# Mutating a minibinder against a Kordiimonas ester cyclase

Target, an ester cyclase from Kordiimonas (possibly one domain of the protein): MTTEQLRKFMENFIFDIRAGNNLDRVSDYMAEEVFAHQIMAEGGETVKRSPANYREHIEEFQKFFGPFEITIEDMLVDSDKVLVRWCQKGCHNISLEGEEPTKRPLTEVTSTIYRIQDGKIVEYWLQTDRAGMSNQLKAFNADTLT

Starting design, an 80-residue minibinder: QSFFDEFFKDVDSELFKRLFRDVREFRRERRENDDRKGSNEASEMIDRARKFYKDNVGKLTPEDVSLLQRMLFLILLLFQ

Co-folded model of the target and the binder:
Amino acid sequence: MTTEQLRKFMENFIFDIRAGNNLDRVSDYMAEEVFAHQIMAEGGETVKRSPANYREHIEEFQKFFGPFEITIEDMLVDSDKVLVRWCQKGCHNISLEGEEPTKRPLTEVTSTIYRIQDGKIVEYWLQTDRAGMSNQLKAFNADTLT
Amino acid sequence: QSFFDEFFKDVDSELFKRLFRDVREFRRERRENDDRKGSNEASEMIDRARKFYKDNVGKLTPEDVSLLQRMLFLILLLFQ
């Protein structure tokens, strides 16, 4: 694939699948076995993803964040790898036991390097600002405790 | 050292210590069986945390509920 083809492929993946707009198409983008590396200093996680497994993961994101949008902040292509930096804007949409979700805005910021082989994602390395997520949720707590 | 060790290092609640042990045991058993393909590990941990809430609703302070919500979101992000 050319640089321009890889860029368009990744833009379409982010819109169709990561943003949850066309989840039926997940097999068009992801190989049957994908190694998903969550990178963190405390000890990372590697998850084996399949198209079906990844679709289920995005459906869970939709439950937690409600309707959300993804903005691609930057995209860099080199060889068979594409770096995507994104910002996800959604809300606090989860309920533990029948209570109404707060609907307060939640922002998730992430950088991911995708490796593309034979026109499909086969591996990625992902870093998410988990401290930023925790801090936003702590701010909700301060409001509820008073 | 894992994400959960850092998350729970300052938690004094005996109820949360039991939840933490349950989640750790689940993860250890899953790693031993190499069962990463058939089930979403994040979903299973989220289900255990939700069941913990249901089983203990009368015993949880507002701070406990807040901690549990943060745990759920961070689990989801851990398995991105």

The binder's third helix lay against target Phe61, Phe64 and Phe65, between the loop carrying Ile94 to Glu97 and the helix carrying Arg130 to Lys138. The binder's tail reached the target's strands, and its first helix paired with target Glu45.

All structures and binding effects here were predicted by computation, and none was measured. Each step mutated the template, meaning the best design up to that point, and was compared with it.

## Step 1: S39K, L72I, L76G, F79Y

Predicted affinity decreased sharply with S39K, L72I, L76G and F79Y, so the template was kept. In the third helix, Leu76 had rested against target His57, Glu60, Phe61 and Phe64, whereas glycine hardly reached that surface. Lost packing and glycine's poor helix propensity were the likeliest costs. Ile72 preserved leucine's contacts, Lys39 found no steady partner, and Tyr79 added a hydrogen bond to target Glu45.

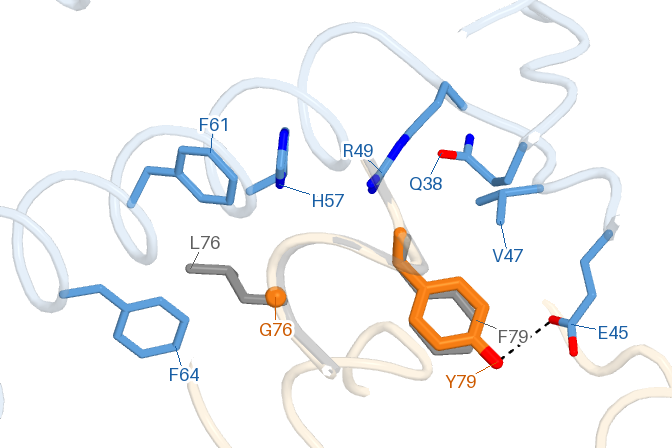
F79Y and L76G near target Glu45, Val47, His57, Phe61 and Phe64, with old side chains gray, new ones orange and target residues blue. Throughout, dashed lines are the polar contacts of just the one model drawn; the text goes by what most predictions agree on, which may be fewer bonds.

## Step 2: N40H, Q80L

N40H and Q80L made the modelled interface deteriorate severely and were dropped. The binder's terminal Gln80 had hydrogen-bonded to target Arg18, Glu108 and Thr128 and, through its backbone, to Tyr124. Leucine offered only packing, against target Phe61 and Thr128. Stripping a polar pocket of its partner probably outweighed the new contact between binder His40 and target Glu56.

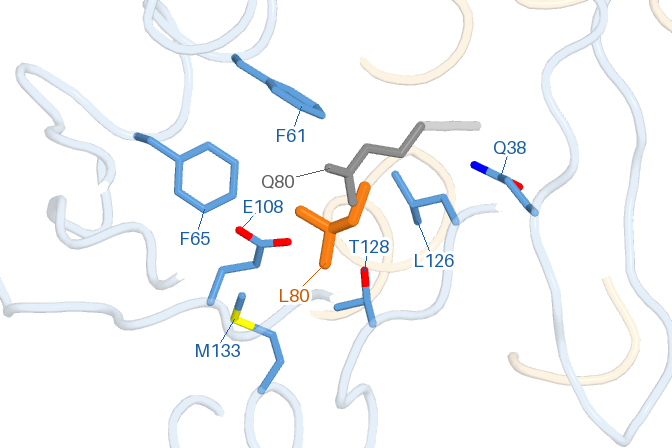
Q80L among target Gln38, Phe61, Glu108, Leu126 and Thr128.

## Step 3: R27H, R36Y

With R27H and R36Y, predicted affinity held about level, and the template stayed. In the first helix, His27 replaced arginine's salt bridge to target Glu45 with a hydrogen bond and packing. The binder's loop residue Tyr36 settled against target Glu33 and Lys48. The charge at position 27 seemed dispensable.

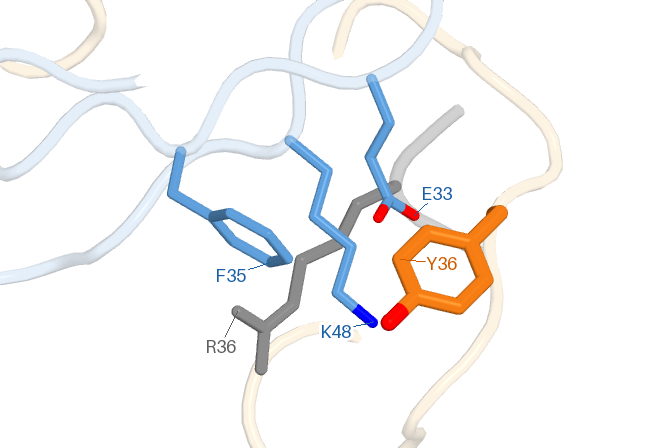
R36Y beside target Glu33, Phe35 and Lys48, with the old binder laid onto the new pose.

## Step 4: R27Y, S66A, F73Y

R27Y, S66A and F73Y left the modelled interface no better or worse and were not adopted. Tyr73 kept phenylalanine's place among target Phe64, Phe65, His92, Ile94, Leu106 and Leu137, adding hydrogen bonds to the backbone of Phe64 and Asn93. That pocket apparently had room for a hydroxyl. Tyr27 hydrogen-bonded to target Glu45, while Ala66 gave up serine's bond to target Asn141.

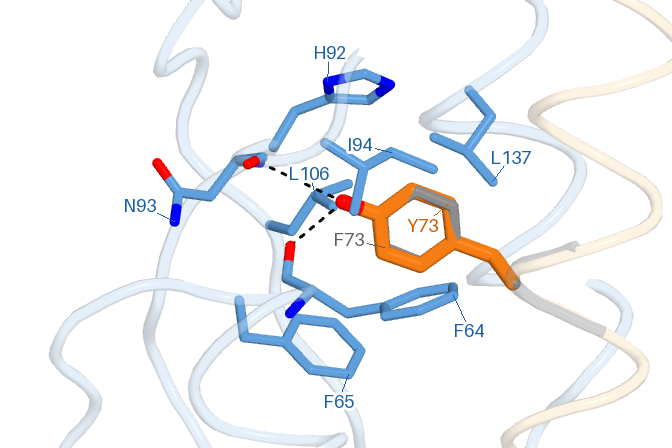
F73Y among target Phe64, Phe65, His92, Asn93, Ile94, Leu106 and Leu137.

## Step 5: Q69N, R70H, F73I, F79L

The combination of Q69N, R70H, F73I and F79L decreased predicted affinity and was discarded. Ile73 no longer reached target His92, Ile94 or Leu106, Asn69 lost glutamine's hydrogen bond to target His92, and Leu79 lost the packing on target Val47. These smaller side chains plausibly cost more than His70 recovered by hydrogen-bonding to target Ser134.

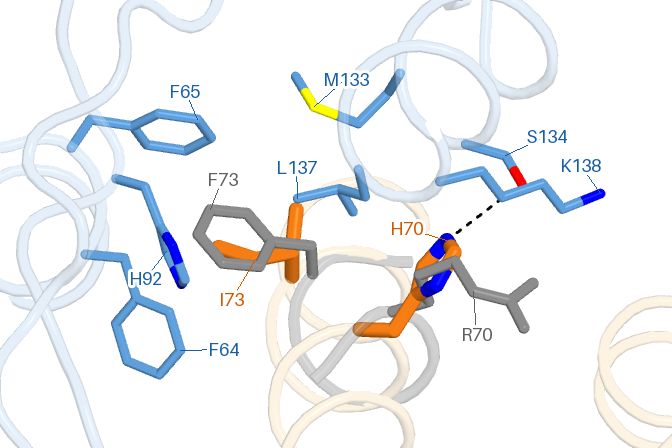
F73I and R70H with target Phe64, Phe65, His92, Ser134, Leu137 and Lys138.

## Step 6: Q1E, R27M, S43N, L74M

Predicted affinity was essentially unchanged by Q1E, R27M, S43N and L74M, so the template remained. Met27 let go of target Glu45, again suggesting that this salt bridge mattered little. Met74 stayed on target Met133 while shifting from Arg130 to Ser134. Asn43 hydrogen-bonded to target Lys63, and Glu1 made no lasting contact.

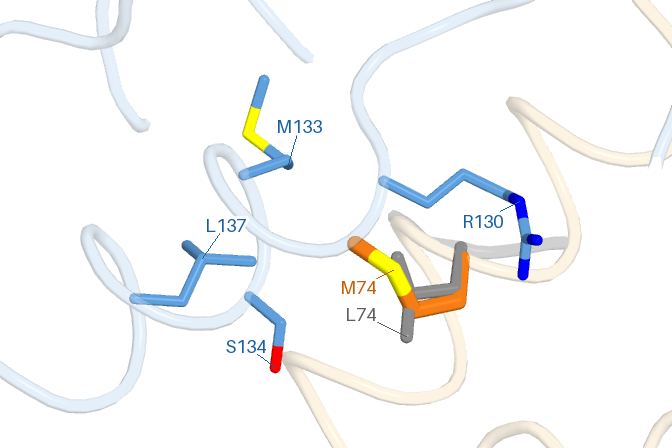
L74M beside target Arg130, Met133, Ser134 and Leu137.

## Step 7: V65L, Q69D, L74N, L76D

After V65L, Q69D, L74N and L76D, the modelled interface deteriorated drastically, and the mutations were rejected. The binder could not be placed reliably, so new contacts could not be read. Leu74 had covered target Arg130 and Met133, and Leu76 the aromatic patch. Polar replacements would be costly to bury there, particularly an aspartate near target Glu60.

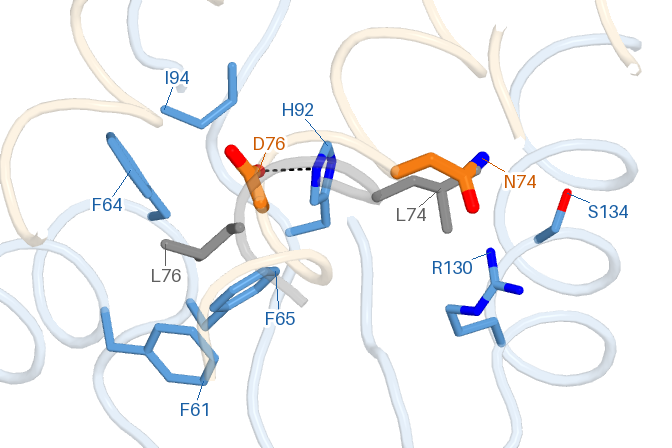
L76D and L74N with target Phe61, Phe64, Phe65, Arg130 and Ser134.

## Step 8: R70E, L78H

R70E and L78H increased predicted affinity, and this design became the template. In the third helix, Arg70 had held a positive charge close to target Lys138. Glutamate turned that into a salt bridge and also hydrogen-bonded to target Ser134. Where Leu78 had touched target Met40, histidine lay against Gln38 and hydrogen-bonded to Glu45. Both mutations suited their polar surroundings, and their contributions could not be separated.

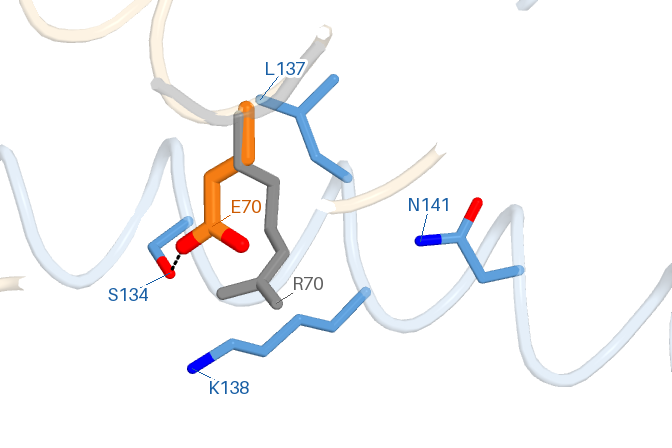
R70E with target Ser134, Leu137, Lys138 and Asn141.

## Step 9: S39A, V57R, L72M

The modelled interface improved with S39A, V57R and L72M, and all were carried forward. In the second helix, Val57 had only grazed target Glu97, but the longer, positive arginine formed a salt bridge with it. Met72 stayed on target Phe64 and moved from Ile94 to Leu96, while Ala39 brushed target Asn53. The new charge pair was a plausible source of the gain, though it was not tested alone.

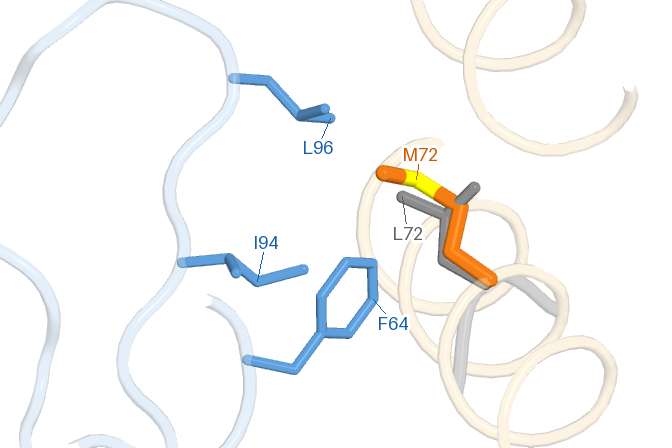
L72M beside target Phe64, Ile94 and Leu96.

## Step 10: F3Y, Y53E, L74F

Introducing F3Y, Y53E and L74F decreased predicted affinity, and none was kept. Tyr53 had lain on target Leu96 and Glu97. Glutamate lost that packing and, despite bonding to the loop's backbone, brought a like charge beside Glu97, a probable penalty. The salt bridges of binder Arg57 and Glu70 also disappeared. Phe74 lost target Met133, while Tyr3 still touched target Met40.

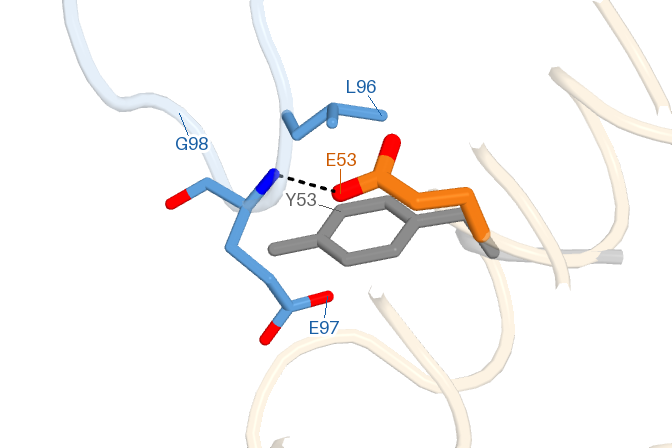
Y53E beside target Leu96, Glu97 and Gly98.

## Step 11: S43N, L76W

S43N with L76W produced a large decrease in predicted affinity and was abandoned. Trp76 hydrogen-bonded to target His57 but lost leucine's packing on Glu60 and Phe64. Asn43 hydrogen-bonded to target Glu56. Since S43N had been tolerated in step 6, suspicion fell on the bulky indole, which may have fitted the aromatic patch poorly.

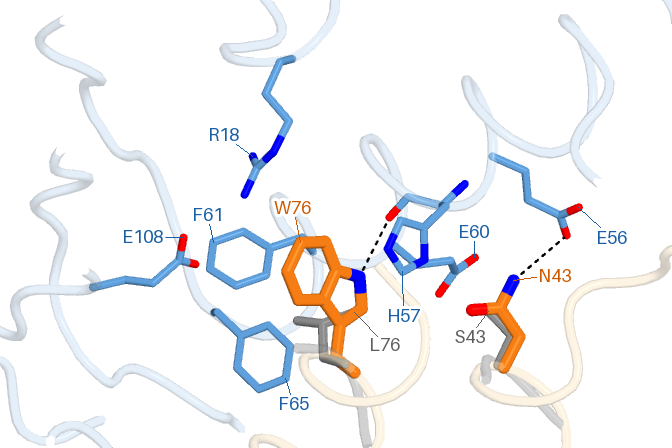
L76W and S43N with target Glu56, His57, Glu60, Phe61 and Phe65.

## Step 12: S43R, L77F

Under S43R and L77F the modelled interface deteriorated, leaving the template in place. Arg43 gained a salt bridge to target Glu56. Phe77 retained leucine's contacts with target Phe61, Phe65, Glu108 and Met133 and added Thr128. However, binder Leu74 came off target Arg130 and Met133, and binder Leu76 off target Phe65, so the ring may have displaced its neighbours.

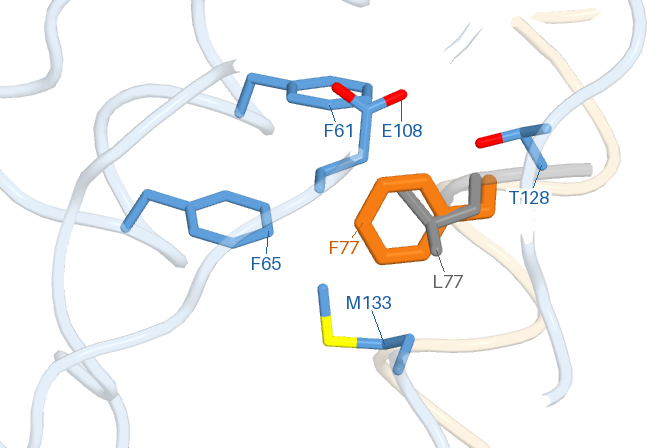
L77F among target Phe61, Phe65, Glu108, Thr128 and Met133.

## Step 13: S43H, L77F

Pairing S43H with L77F decreased predicted affinity, and the template was retained. His43, like serine, scarcely met target Glu60, and Phe77 touched the same residues as leucine. Farther along the helix, binder Glu70 lost target Ser134 and Lys138. The local contacts explained little, but L77F was common to this decrease and the previous one, suggesting that the pocket preferred leucine.

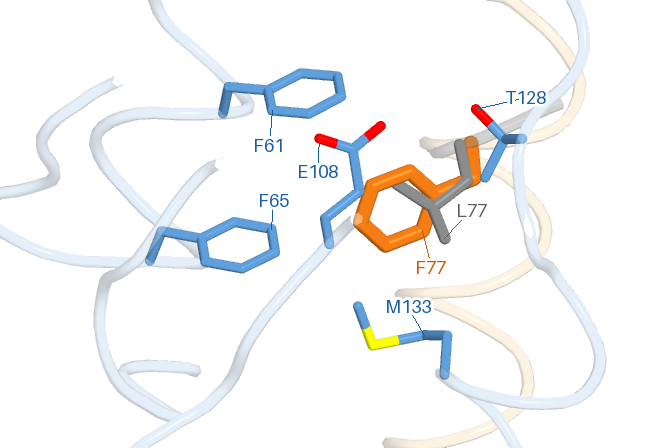
L77F with target Phe61, Phe65, Glu108, Thr128 and Met133.

## Step 14: G38V, Y53H, Q69W

G38V, Y53H and Q69W made no appreciable difference to predicted affinity and were set aside. Gln69 had packed only on target Leu96, while tryptophan also covered His92 and Ile94. His53 reached target Glu99 but lost tyrosine's hydrogen bond to Glu97, and Val38 remained peripheral. Contacts lost by binder Leu74, Leu77 and Phe79 may have offset the broader packing.

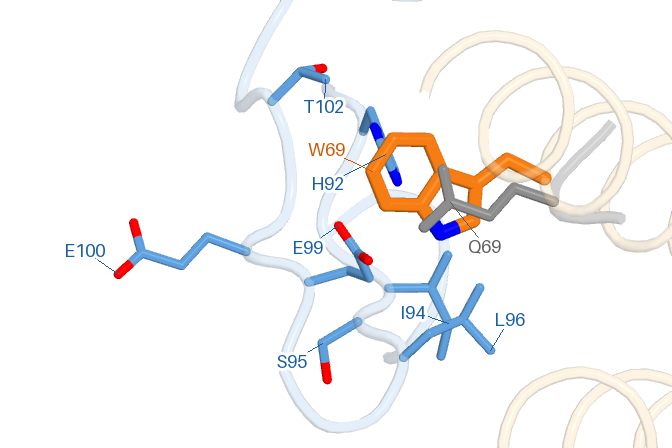
Q69W near target His92, Ile94, Leu96, Glu99 and Glu100.

## Step 15: Y53F, M72Q, F79M

The modelled interface deteriorated with Y53F, M72Q and F79M, which were not retained. Phe53 lacked a hydroxyl to bond with target Glu97, and the polar Gln72 lost target Leu96. In the tail, Met79 held target Val47 and Arg49 but released Glu45 and His57. The salt bridges of binder Arg57 and Glu70 went too, leaving no single obvious cause.

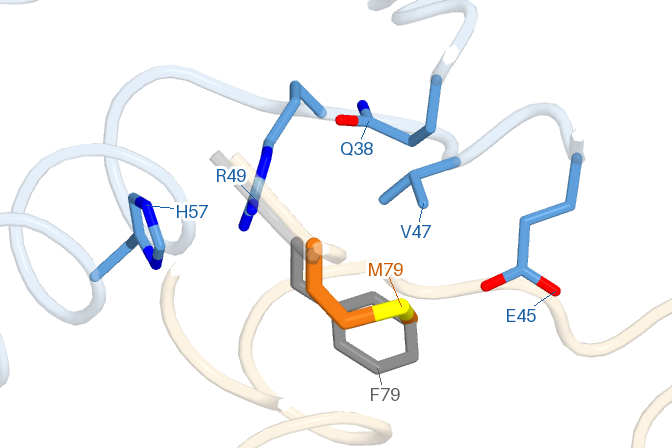
F79M near target Gln38, Glu45, Val47, Arg49 and His57.

## Step 16: S2A, R57Q, L76Y

Predicted affinity decreased steeply on introducing S2A, R57Q and L76Y, and the template stood. Tyr76 lost leucine's contacts with target His57 and Phe65, suggesting another poor fit for a large ring. Neutral Gln57 traded the salt bridge with target Glu97 for a hydrogen bond to its backbone, which probably added to the cost. Ala2 touched target Glu42.

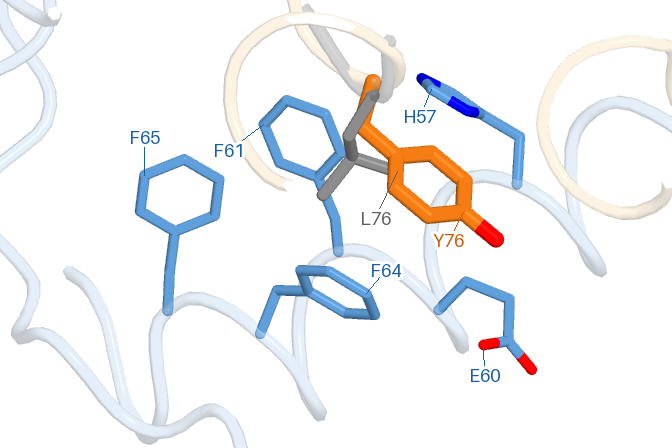
L76Y with target His57, Glu60, Phe61, Phe64 and Phe65.

## Step 17: R27Y, Y53H, L68V, Q69W

Together, R27Y, Y53H, L68V and Q69W increased predicted affinity and formed the new template. Trp69 spread beyond target Leu96 to His92, Glu99, Glu100 and Pro101, and hydrogen-bonded to the backbone of Ile94. Val68 packed on target Leu96, which leucine had only skimmed. His53 reached target Glu99, and Tyr27 replaced the salt bridge to target Glu45 with a hydrogen bond and packing.

Y53H and Q69W had brought no gain in step 14, so context mattered. The smaller Val68 may have let the indole settle against the loop, but R27Y and the absence of G38V also distinguished this design.

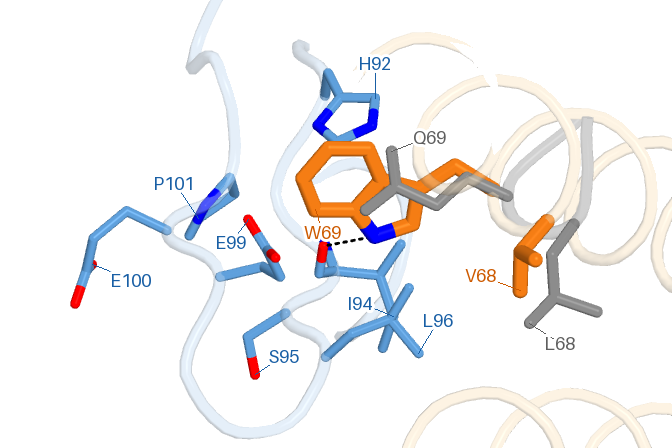
Q69W and L68V with target His92, Ile94, Leu96, Glu99, Glu100 and Pro101.

## Step 18: F7L, R50Q

F7L and R50Q decreased predicted affinity, so neither was adopted. Near the binder's N-terminus, Phe7 had come to rest on target Arg130, Ala131 and Ser134, where leucine made no stable contact. Arg50 had packed on target Ile94 and hydrogen-bonded to the backbone of Ser95, whereas glutamine only touched Leu96. Either loss of reach could have been responsible.

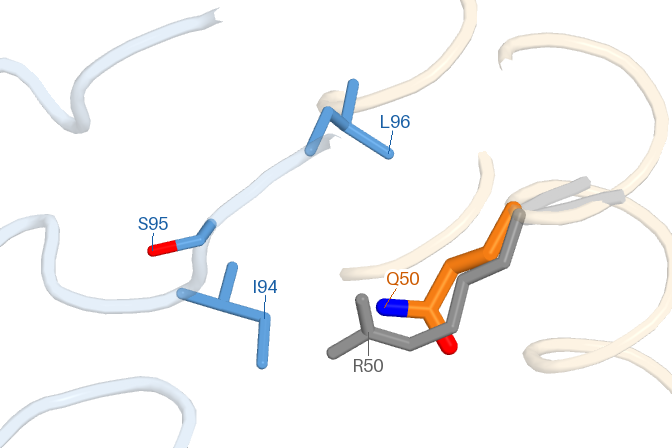
R50Q beside target Ile94, Ser95 and Leu96.

## Step 19: P62K, D64E

With P62K and D64E the modelled interface was about as good as before, and the template was unchanged. Both lay at the start of the third helix, where neither original residue had a steady target contact. Lys62 just grazed target Asn141 and Thr144, and Glu64 stayed clear, consistent with the lack of effect.

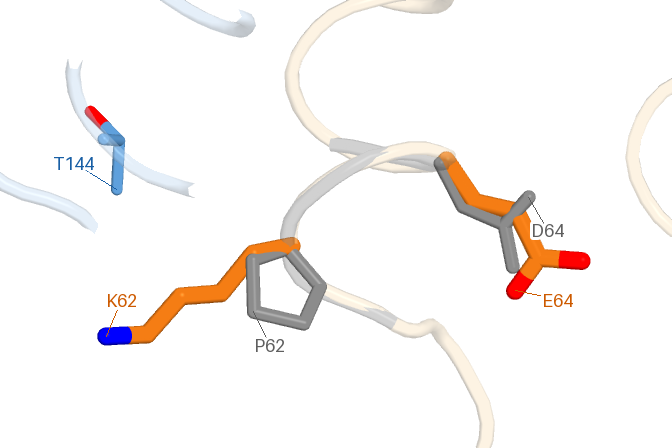
P62K and D64E with target Thr144.

## The resulting design

The template from step 17 was the best overall: QSFFDEFFKDVDSELFKRLFRDVREFYRERRENDDRKGANEASEMIDRARKFHKDNRGKLTPEDVSLVWEMMFLILLHFQ

It carried R27Y, S39A, Y53H, V57R, L68V, Q69W, R70E, L72M and L78H. Its predicted affinity was far higher than that of the starting design, and its interface was modelled with confidence.

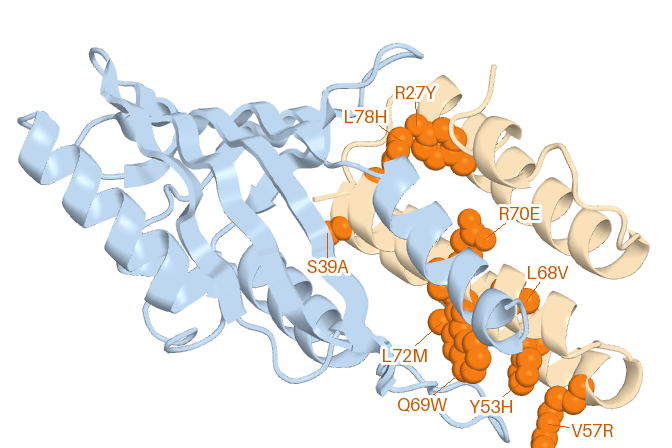
The final complex, with the target pale blue, the binder pale orange and side chains that differ from the start as orange spheres.

## What the target wants from a binder

The predictions favored a well-fitted hydrophobic face on the binder's third helix, over target Phe61, Phe64 and Phe65. That meant an aromatic ring at position 73, leucine at 76 and 77, and a nonpolar chain such as methionine at 72. In the tail, they favored Phe79 against target Val47 and the polar Gln80 reaching target Glu108 and Thr128.

Around this core, the favored designs matched the target's charges, with binder Glu70 facing target Lys138 and binder Arg57 facing target Glu97. Binder His78 and Tyr27 lay against target Glu45. Binder Arg50, His53, Val68 and Trp69 together covered the target loop from Ile94 to Pro101, and binder Phe7 rested near target Arg130.

The predictions argued most strongly against replacing binder Leu76, since glycine, aspartate, tryptophan and tyrosine each accompanied a large decrease in predicted affinity. They also disfavored phenylalanine at 77, leucine at 80 and an acid at 53 beside target Glu97. Because mutations always came in groups, these preferences remain inferences, best supported where several variants agreed.